Side-chain replacements in an antibody Fv against phosphoribosylpyrophosphate synthetase

The target was a Bacteroidota protein annotated as phosphoribosylpyrophosphate synthetase, and the sequence used may represent just one domain of it.

Target sequence: MSNEYAKNERDNIEKYQAKGYTSNFSVVDGKLVDVEEKTKYTPQQVFVVEEHRYEGMSNPSDMSILYVIKTEDNNKGTALIGYGPTGNLNAAEFFKDIPKENYNN

The site drew on helices, strands and loops from several separate stretches of the target chain. The binder was an antibody Fv, made of heavy and light variable domains.

Starting design: VH: QVQLVQSGAEVKKPGASVKVSCKASGYTLRKDAINWVRQAPGQGLEWMGDIGKHDDNIQYDKKFQGRVTMTRDTSISTAYMELSRLRSDDTAVYYCARVRPLTEDNTNKEVWGQGTTVTVSS VL: DIQMTQSPSFLSASVGDRVTITCRASQGIIRLLAWYQQKPEKAPKRLIYAASRLQSGVPSRFSGSGSGTEFTLTISSLQPEDFATYYCQQEFSDPTTFGQGTKLEIK

A model of the two together, with the target as the first chain:
Amino acid sequence: MSNEYAKNERDNIEKYQAKGYTSNFSVVDGKLVDVEEKTKYTPQQVFVVEEHRYEGMSNPSDMSILYVIKTEDNNKGTALIGYGPTGNLNAAEFFKDIPKENYNN
Amino acid sequence: QVQLVQSGAEVKKPGASVKVSCKASGYTLRKDAINWVRQAPGQGLEWMGDIGKHDDNIQYDKKFQGRVTMTRDTSISTAYMELSRLRSDDTAVYYCARVRPLTEDNTNKEVWGQGTTVTVSS
Amino acid sequence: DIQMTQSPSFLSASVGDRVTITCRASQGIIRLLAWYQQKPEKAPKRLIYAASRLQSGVPSRFSGSGSGTEFTLTISSLQPEDFATYYCQQEFSDPTTFGQGTKLEIK
């Protein structure tokens, strides 16, 4: 696995952290959860400001997406979601359920 | 029930600094983002910056970068905004505001301080 | 920076009128837009968030709509207490920015 792709993910996470997107989000039981504050959000409460796609070096099907997120209560952060064979299907469903109008097209 | 109470009006000379306090009651500031917004006489609202739920998560509008410092003392539930090298066009009402209460009620409530008038004149 | 432009800057209306204030963003902001009411010598009060969601305690005569770059605040039947200045605010990106305001005056 090349350090180059991992560096690019980390660089983007750090870039958005410098812009105030410092919360870390995970998907747990169909909700987006701020892992530090434990605040939970439904898909309707989540806005996707940017997406950054990363492919696996040795296996392109090991894709991940960095979601840059703002919530209805103005919580700003990121979620790095894997979509490869070992990806989190519950996370994929959560982001699919976010209203299309909440995505920045 | 939840209130933001700001420090009193200030009269300053050009070149001085002002530090406005914003004290929360009815909740702990640790989990709120505190925004600072000012309004010059007869003018609209201007965002200056915010201090996020962590003390090192601070964003300033570039217009104020280098002159503004935002801090928080969670032990007394108080946020501060300090503006240095004051000019006459810094004359304004300065507001603190929080975006949302951290209570169990998911109602999106926004709370503003009463405002602090800062007058900068020779 | 995202510029927010309100229209009109001044609006004269009578009690009972339906009034509409518009706000245009210089780029898409999804639905991350709030509407504020401000009376003289008072802090602003948020009426609408996420373009269309009514803040708790705000009368139902207030409504918001829009997405992307075009947004509208509507007051369905103007009351005496509604004469104020209204601001939109984008919450999509920092610096969060306000429209220049719309002063609603009694005719």

All structures and outcomes here were computed rather than measured, so every effect on binding should be read as a prediction. Residues are numbered sequentially along each chain, without an antibody numbering scheme. Each variant was made from the best design so far and compared with it.

1. The first replacement was light p.Arg31Leu, in CDR-L1. The starting design had no reliable placement on the target, so the arginine's partners were unknown. In silico, the variant's affinity declined relative to the starting design, which was retained. The leucine could not be placed reliably either. It exchanged a positive charge and hydrogen-bond donors for a shorter hydrocarbon, but there were no dependable contacts to explain the decline.

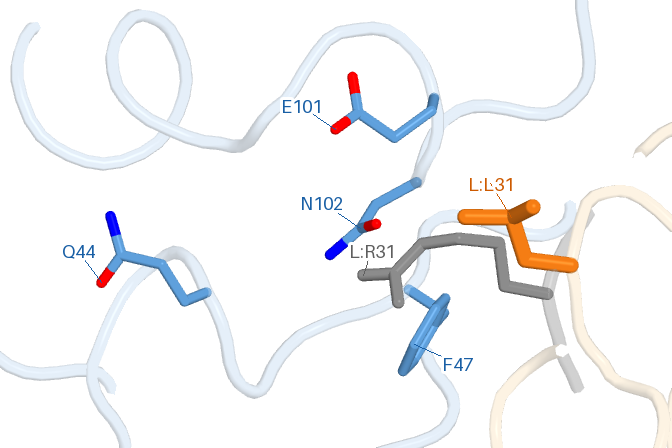
Light p.Arg31Leu is shown with the old side chain in gray, the new one in orange, and target Gln44, Phe47, Glu101 and Asn102 in blue. In every panel, a dashed line is a polar contact in that particular model; the discussion ignores those that don't recur across predictions.

2. Light p.Arg31Tyr put an aromatic ring in place of the same arginine. Set against the starting design, the variant's predicted binding was inferior, and it was dropped. Its position on the target remained uncertain. Since neither leucine nor tyrosine could stand in for arginine, charge or reach may have mattered more here than hydrophobic surface.

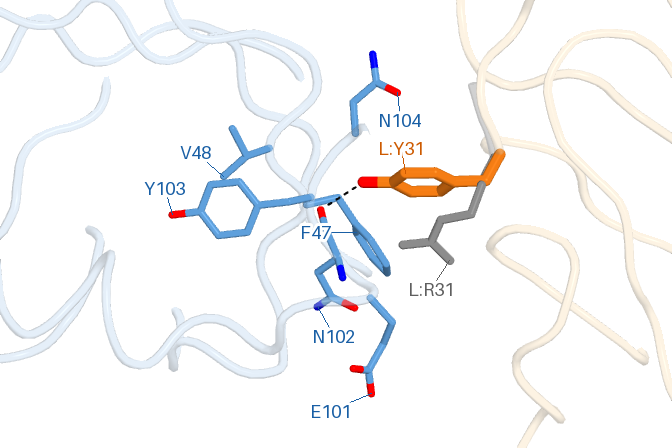
Light p.Arg31Tyr is shown with the old binder laid onto the new pose, beside target Phe47, Val48 and Glu101 through Asn104.

3. Heavy p.Gln59Trp replaced a CDR-H2 glutamine whose contacts could not be assigned. The modelled interface bound worse, and the glutamine stayed. A bulky indole may have been harder to accommodate than a flexible amide, although the model was too uncertain to show this.

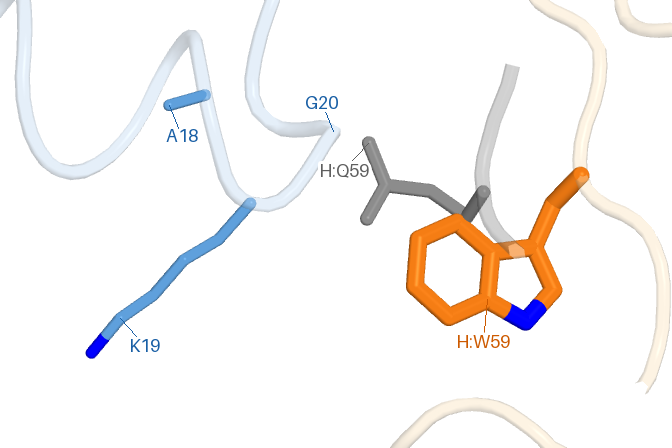
Heavy p.Gln59Trp is shown with target Ala18, Lys19 and Gly20.

4. Light p.Phe92Trp enlarged an aromatic residue in CDR-L3, again one with no established partners. Computed affinity fell below that of the starting design, so phenylalanine was retained. The chemical change was fairly conservative, and with no settled binding geometry its cost went unexplained.

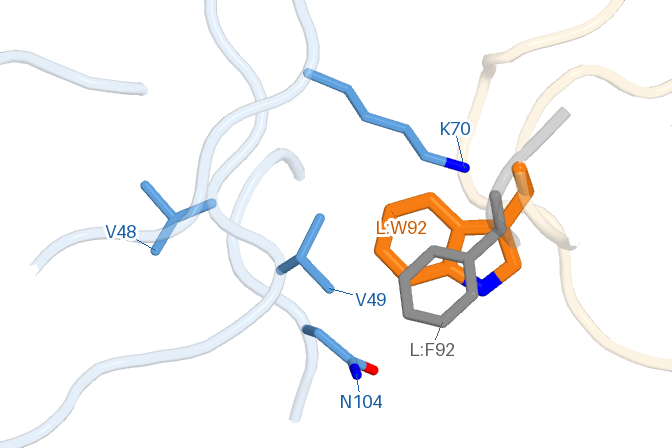
Light p.Phe92Trp is shown with target Val48, Val49, Lys70 and Asn104.

5. Heavy p.Lys31Arg exchanged one basic residue for another in CDR-H1, where the lysine's contacts were undefined. Predicted binding was about the same as that of the starting design, and the replacement was not carried forward. The Fv still lacked a dependable orientation. Conserving the charge may be why so little changed.

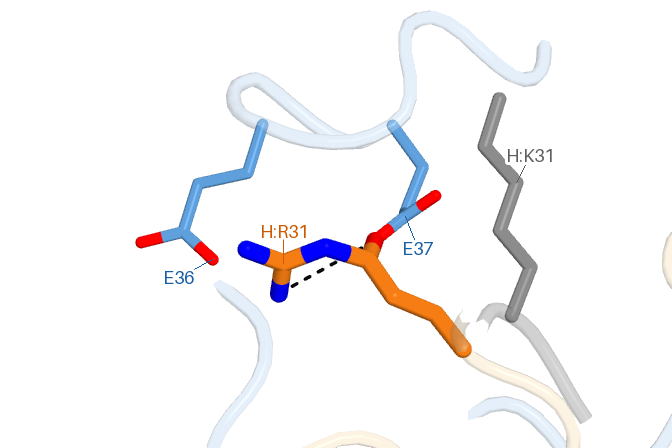
Heavy p.Lys31Arg is shown with target Glu36 and Glu37.

6. Light p.Arg53Asp reversed the charge of a CDR-L2 arginine with no assignable partner. The interface was predicted to bind worse, and the arginine stayed. The aspartate's contacts were also unresolved, but an added negative charge could plausibly have been unwelcome against a target that is acidic overall.

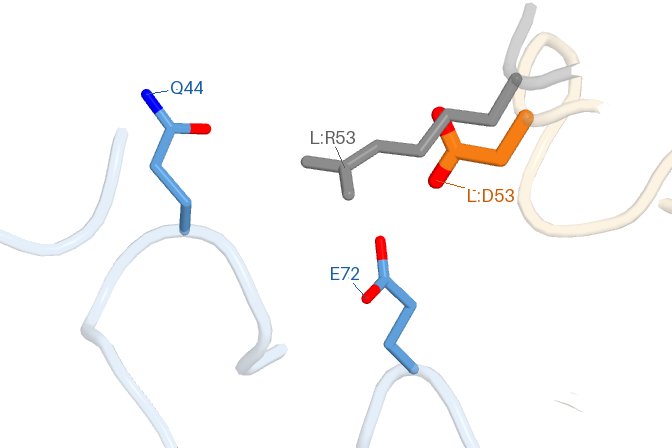
Light p.Arg53Asp is shown with target Gln44 and Glu72.

7. Heavy p.Asp32Arg reversed a charge in CDR-H1, where the aspartate had no assignable partner. In silico, affinity improved greatly, and this variant became the best design so far. The Fv now took up a well-defined position. Heavy Arg32 formed salt bridges with target Glu37 and Asp73, hydrogen-bonded to target Tyr41 and the Asp73 backbone, and lay against target Asp73 and Asn75. An aspartate would probably have been repelled by these carboxylates, whereas arginine's long side chain and broad guanidinium group could link them.

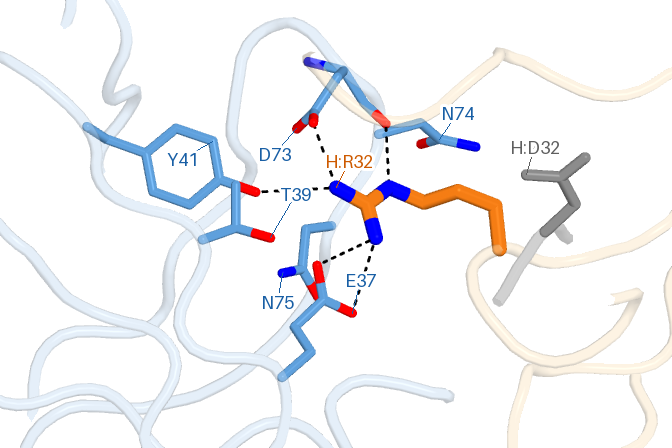
Heavy p.Asp32Arg is shown with target Glu37, Thr39, Tyr41, Asp73, Asn74 and Asn75.

8. Heavy p.Arg32Ser put a small, neutral residue in place of the arginine that linked target Glu37 and Asp73. Against the best design so far, predicted binding was far inferior, and arginine was kept. With serine, the complex no longer had a reliable geometry. This suggested that removing the aspartate's negative charge was insufficient, and that the arginine's own interactions mattered.

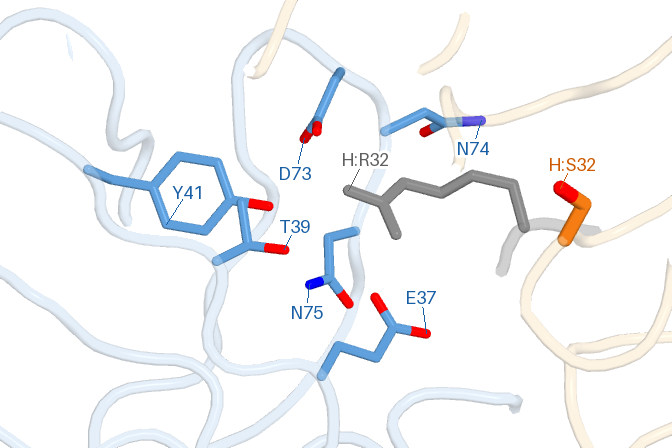
Heavy p.Arg32Ser is shown among target residues including Glu37, Tyr41 and Asp73.

9. Heavy p.Arg100Leu changed a CDR-H3 arginine that only grazed target Asp73. The modelled interface bound better, and the replacement was carried forward. Leucine made equally marginal contact with that aspartate. Elsewhere, light Ile30 came to rest on target Phe47 and lost its packing against target Asn102 and Tyr103. The local contacts did not explain the gain. The arginine had formed no salt bridge with the target, and leucine may simply have suited the loop's conformation better.

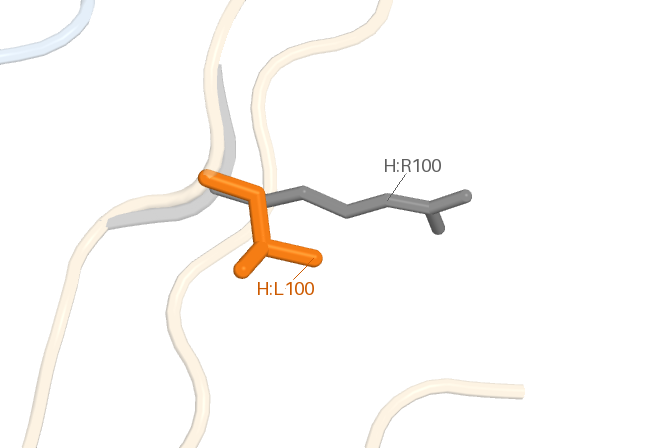
Heavy p.Arg100Leu is shown with no target residue close enough to be drawn.

10. Heavy p.Arg32Gln substituted a neutral amide for the guanidinium that engaged target Glu37, Tyr41 and Asp73. Computed affinity dropped sharply relative to the best design so far, which stood. Glutamine merely brushed target Asp73, Asn74 and Asn75. In CDR-H2, heavy Lys53 lost its salt bridge to target Glu37, and heavy His54 its hydrogen bond to target Thr22, while heavy Asn57 switched its hydrogen bond from the target's Gln17 backbone to Thr22. A fairly long polar side chain was apparently inadequate without the charge.

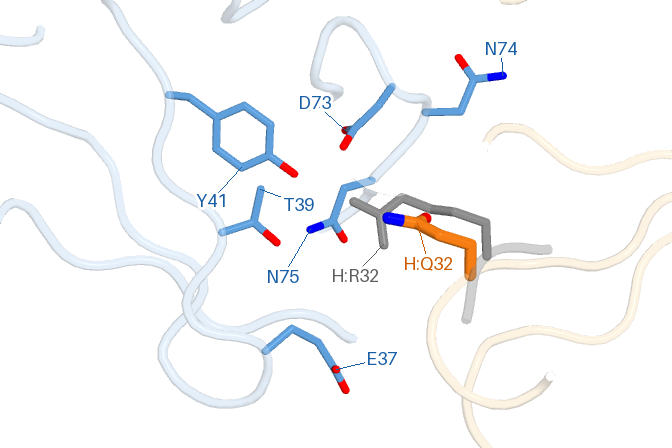
Heavy p.Arg32Gln is shown among target residues including Glu37, Asp73, Asn74 and Asn75.

11. Heavy p.Arg32Ser, now alongside heavy Leu100, again removed the arginine paired with target Glu37 and Asp73. Predicted binding was inferior to that of the best design so far, and the variant was set aside. Serine made no lasting contact with the target. Heavy Lys53 again lost target Glu37, and heavy Asn57 made the same switch to target Thr22. A new hydrogen bond from light Glu91 to target Asn74 evidently did not compensate.

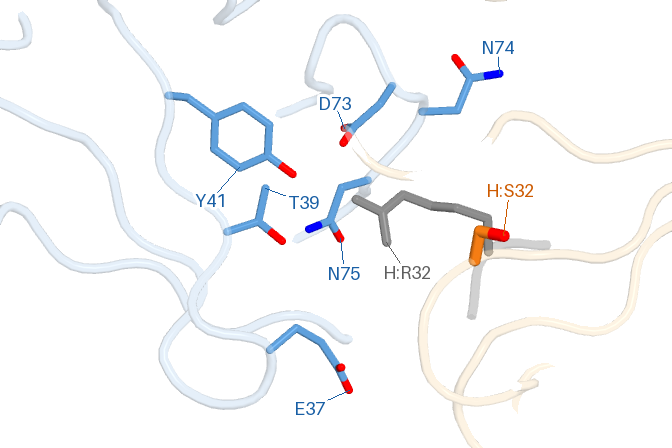
Heavy p.Arg32Ser is shown with target Glu37, Thr39, Tyr41 and Asp73 through Asn75.

12. Light p.Glu91Leu replaced a CDR-L3 glutamate that hydrogen-bonded to target Lys70 through its own backbone. The interface was predicted to bind better, and this variant became the best design so far. The backbone bond survived, and new packing appeared between light Leu32 and target Lys70, light Ile30 and target Asn102, and heavy Asn108 and target Asp73. The glutamate had made no salt bridge to the lysine, so shedding its charge may have cost little while letting neighbouring loops settle closer.

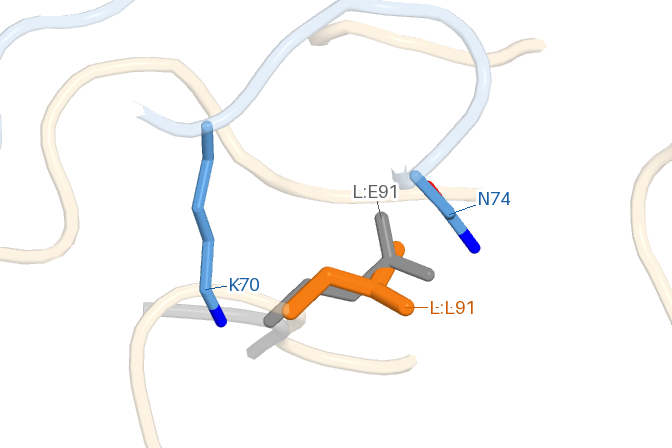
Light p.Glu91Leu is shown with target Lys70 and Asn74.

13. Light p.Arg31Tyr was made in this new background, where the arginine lay against target Phe47 and Glu101 and hydrogen-bonded to target Asn102. In silico, affinity declined steeply, and the arginine was retained. Tyrosine kept the same packing partners but lost the hydrogen bond, and light Ile30 also lost contact with target Asn102. Together with the earlier leucine and tyrosine results, this suggested that the position needed arginine's flexible, charged tip as well as its packing surface.

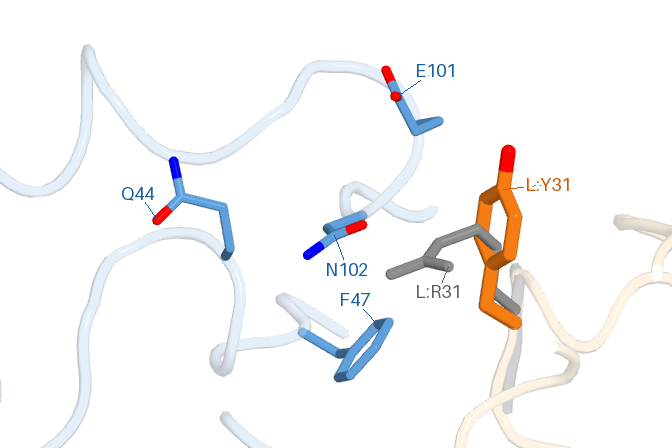
Light p.Arg31Tyr is shown with target Gln44, Phe47, Glu101 and Asn102.

14. Heavy p.Arg32Thr placed a short, branched side chain where arginine reached target Glu37, Tyr41, Asp73 and Asn75. Compared with the best design so far, computed binding was inferior, and the replacement was dropped. Threonine found no stable partner on the target. The salt bridge from heavy Lys53 to target Glu37 and the hydrogen bond from heavy Asn57 to the target's Gln17 backbone disappeared, as with glutamine and serine. The arginine therefore probably helped hold CDR-H2 against the target too.

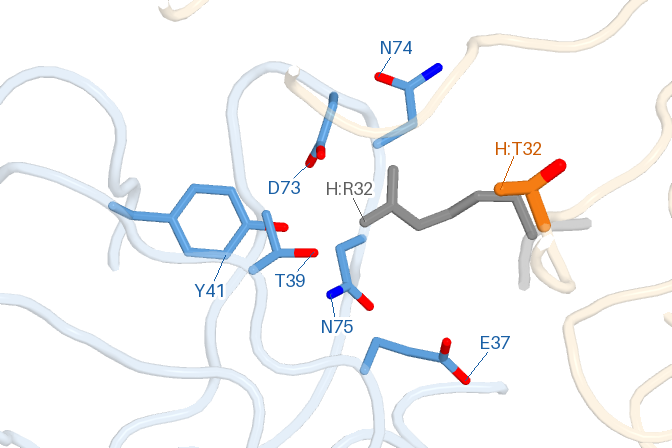
Heavy p.Arg32Thr is shown among target residues including Glu37, Tyr41, Asp73 and Asn75.

15. Heavy p.Pro101Asn replaced a CDR-H3 proline in glancing contact with target Glu37, Thr39 and Asp73. The modelled interface bound worse, so proline stayed. Asparagine gained a hydrogen bond to target Glu37, but heavy His54 lost its bond to target Thr22, and heavy Asn57 moved from the target's Gln17 backbone to Thr22. Proline's restraint on the loop may have been worth more than the added polar contact.

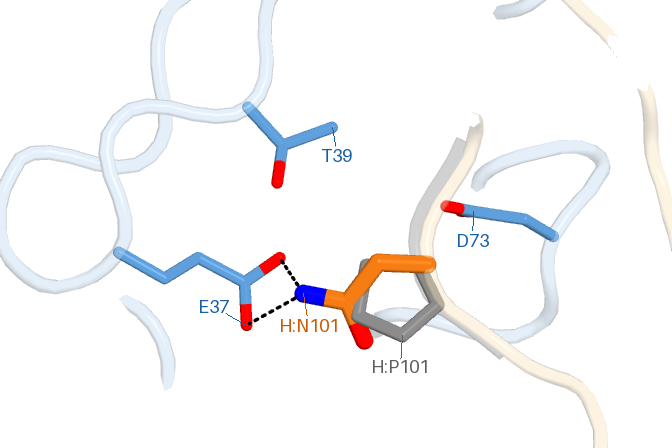
Heavy p.Pro101Asn is shown with target Glu37, Thr39 and Asp73.

16. Heavy p.Asn108Tyr enlarged a CDR-H3 residue that hydrogen-bonded to the backbone of target Glu72 and rested against target Asp73. Predicted affinity declined, and asparagine was kept. Tyrosine preserved those contacts and added packing against target Glu72, while heavy Arg30 and Pro101 settled against target Glu37. However, heavy His54 lost its hydrogen bonds to target Thr22 and Glu36. The larger ring may have shifted the heavy chain at the expense of CDR-H2.

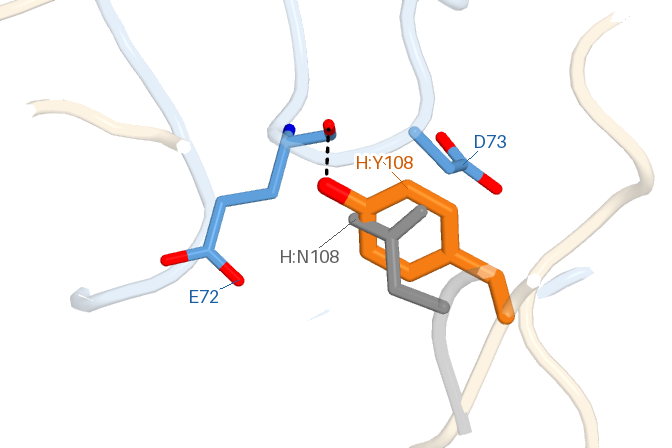
Heavy p.Asn108Tyr is shown with target Glu72 and Asp73.

The best design overall was variant 12, which combined heavy p.Asp32Arg/p.Arg100Leu with light p.Glu91Leu. It had a well-defined modelled interface and was predicted to bind far better than the starting design.

Final design: VH: QVQLVQSGAEVKKPGASVKVSCKASGYTLRKRAINWVRQAPGQGLEWMGDIGKHDDNIQYDKKFQGRVTMTRDTSISTAYMELSRLRSDDTAVYYCARVLPLTEDNTNKEVWGQGTTVTVSS VL: DIQMTQSPSFLSASVGDRVTITCRASQGIIRLLAWYQQKPEKAPKRLIYAASRLQSGVPSRFSGSGSGTEFTLTISSLQPEDFATYYCQQLFSDPTTFGQGTKLEIK

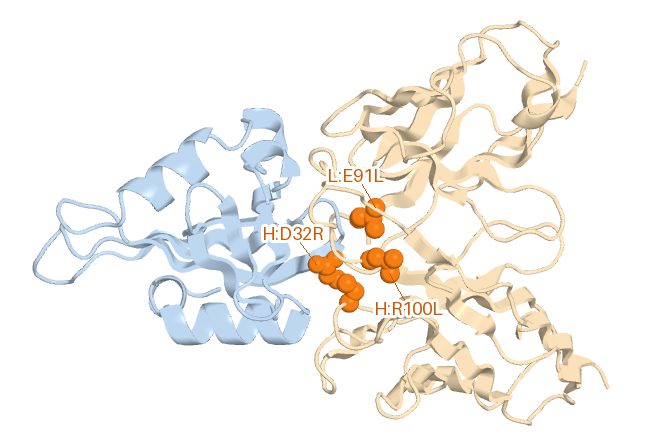
The whole final complex is shown with the target in pale blue, the binder in pale orange, and the side chains that differ from the start as orange spheres.

Above all, the predictions favored arginine at heavy position 32, linking target Glu37 and Asp73; aspartate, serine, glutamine and threonine all fell short. They also favored arginine at light position 31, lying against target Phe47 and Glu101 and bonding to target Asn102. Other charges in the final model were complementary too: heavy Lys53 paired with target Asp34 and Glu37, light Arg53 with target Glu72, and light Asp94 with target Lys76. Of those, only light Arg53 was varied.

Around these charges, light Ile30, Leu32 and Ala50 supplied nonpolar cover for target Phe47, and light Phe92 met target Val49 and Asn104. Heavy His54 hydrogen-bonded to target Thr22 and Glu36, while the amides of heavy Asn57, Gln59 and Asn108 bonded to the target backbone. At heavy position 100 and light position 91, where charged side chains had formed no salt bridge with the target, leucine was preferred.

The predictions argued against acidic residues facing the target's carboxylates, against trading heavy Pro101 for asparagine, and against larger aromatic side chains at heavy positions 59 and 108 or light position 92. They favored a binder with charge placed where it could pair, and with side chains that left the neighbouring loops' hydrogen bonds intact.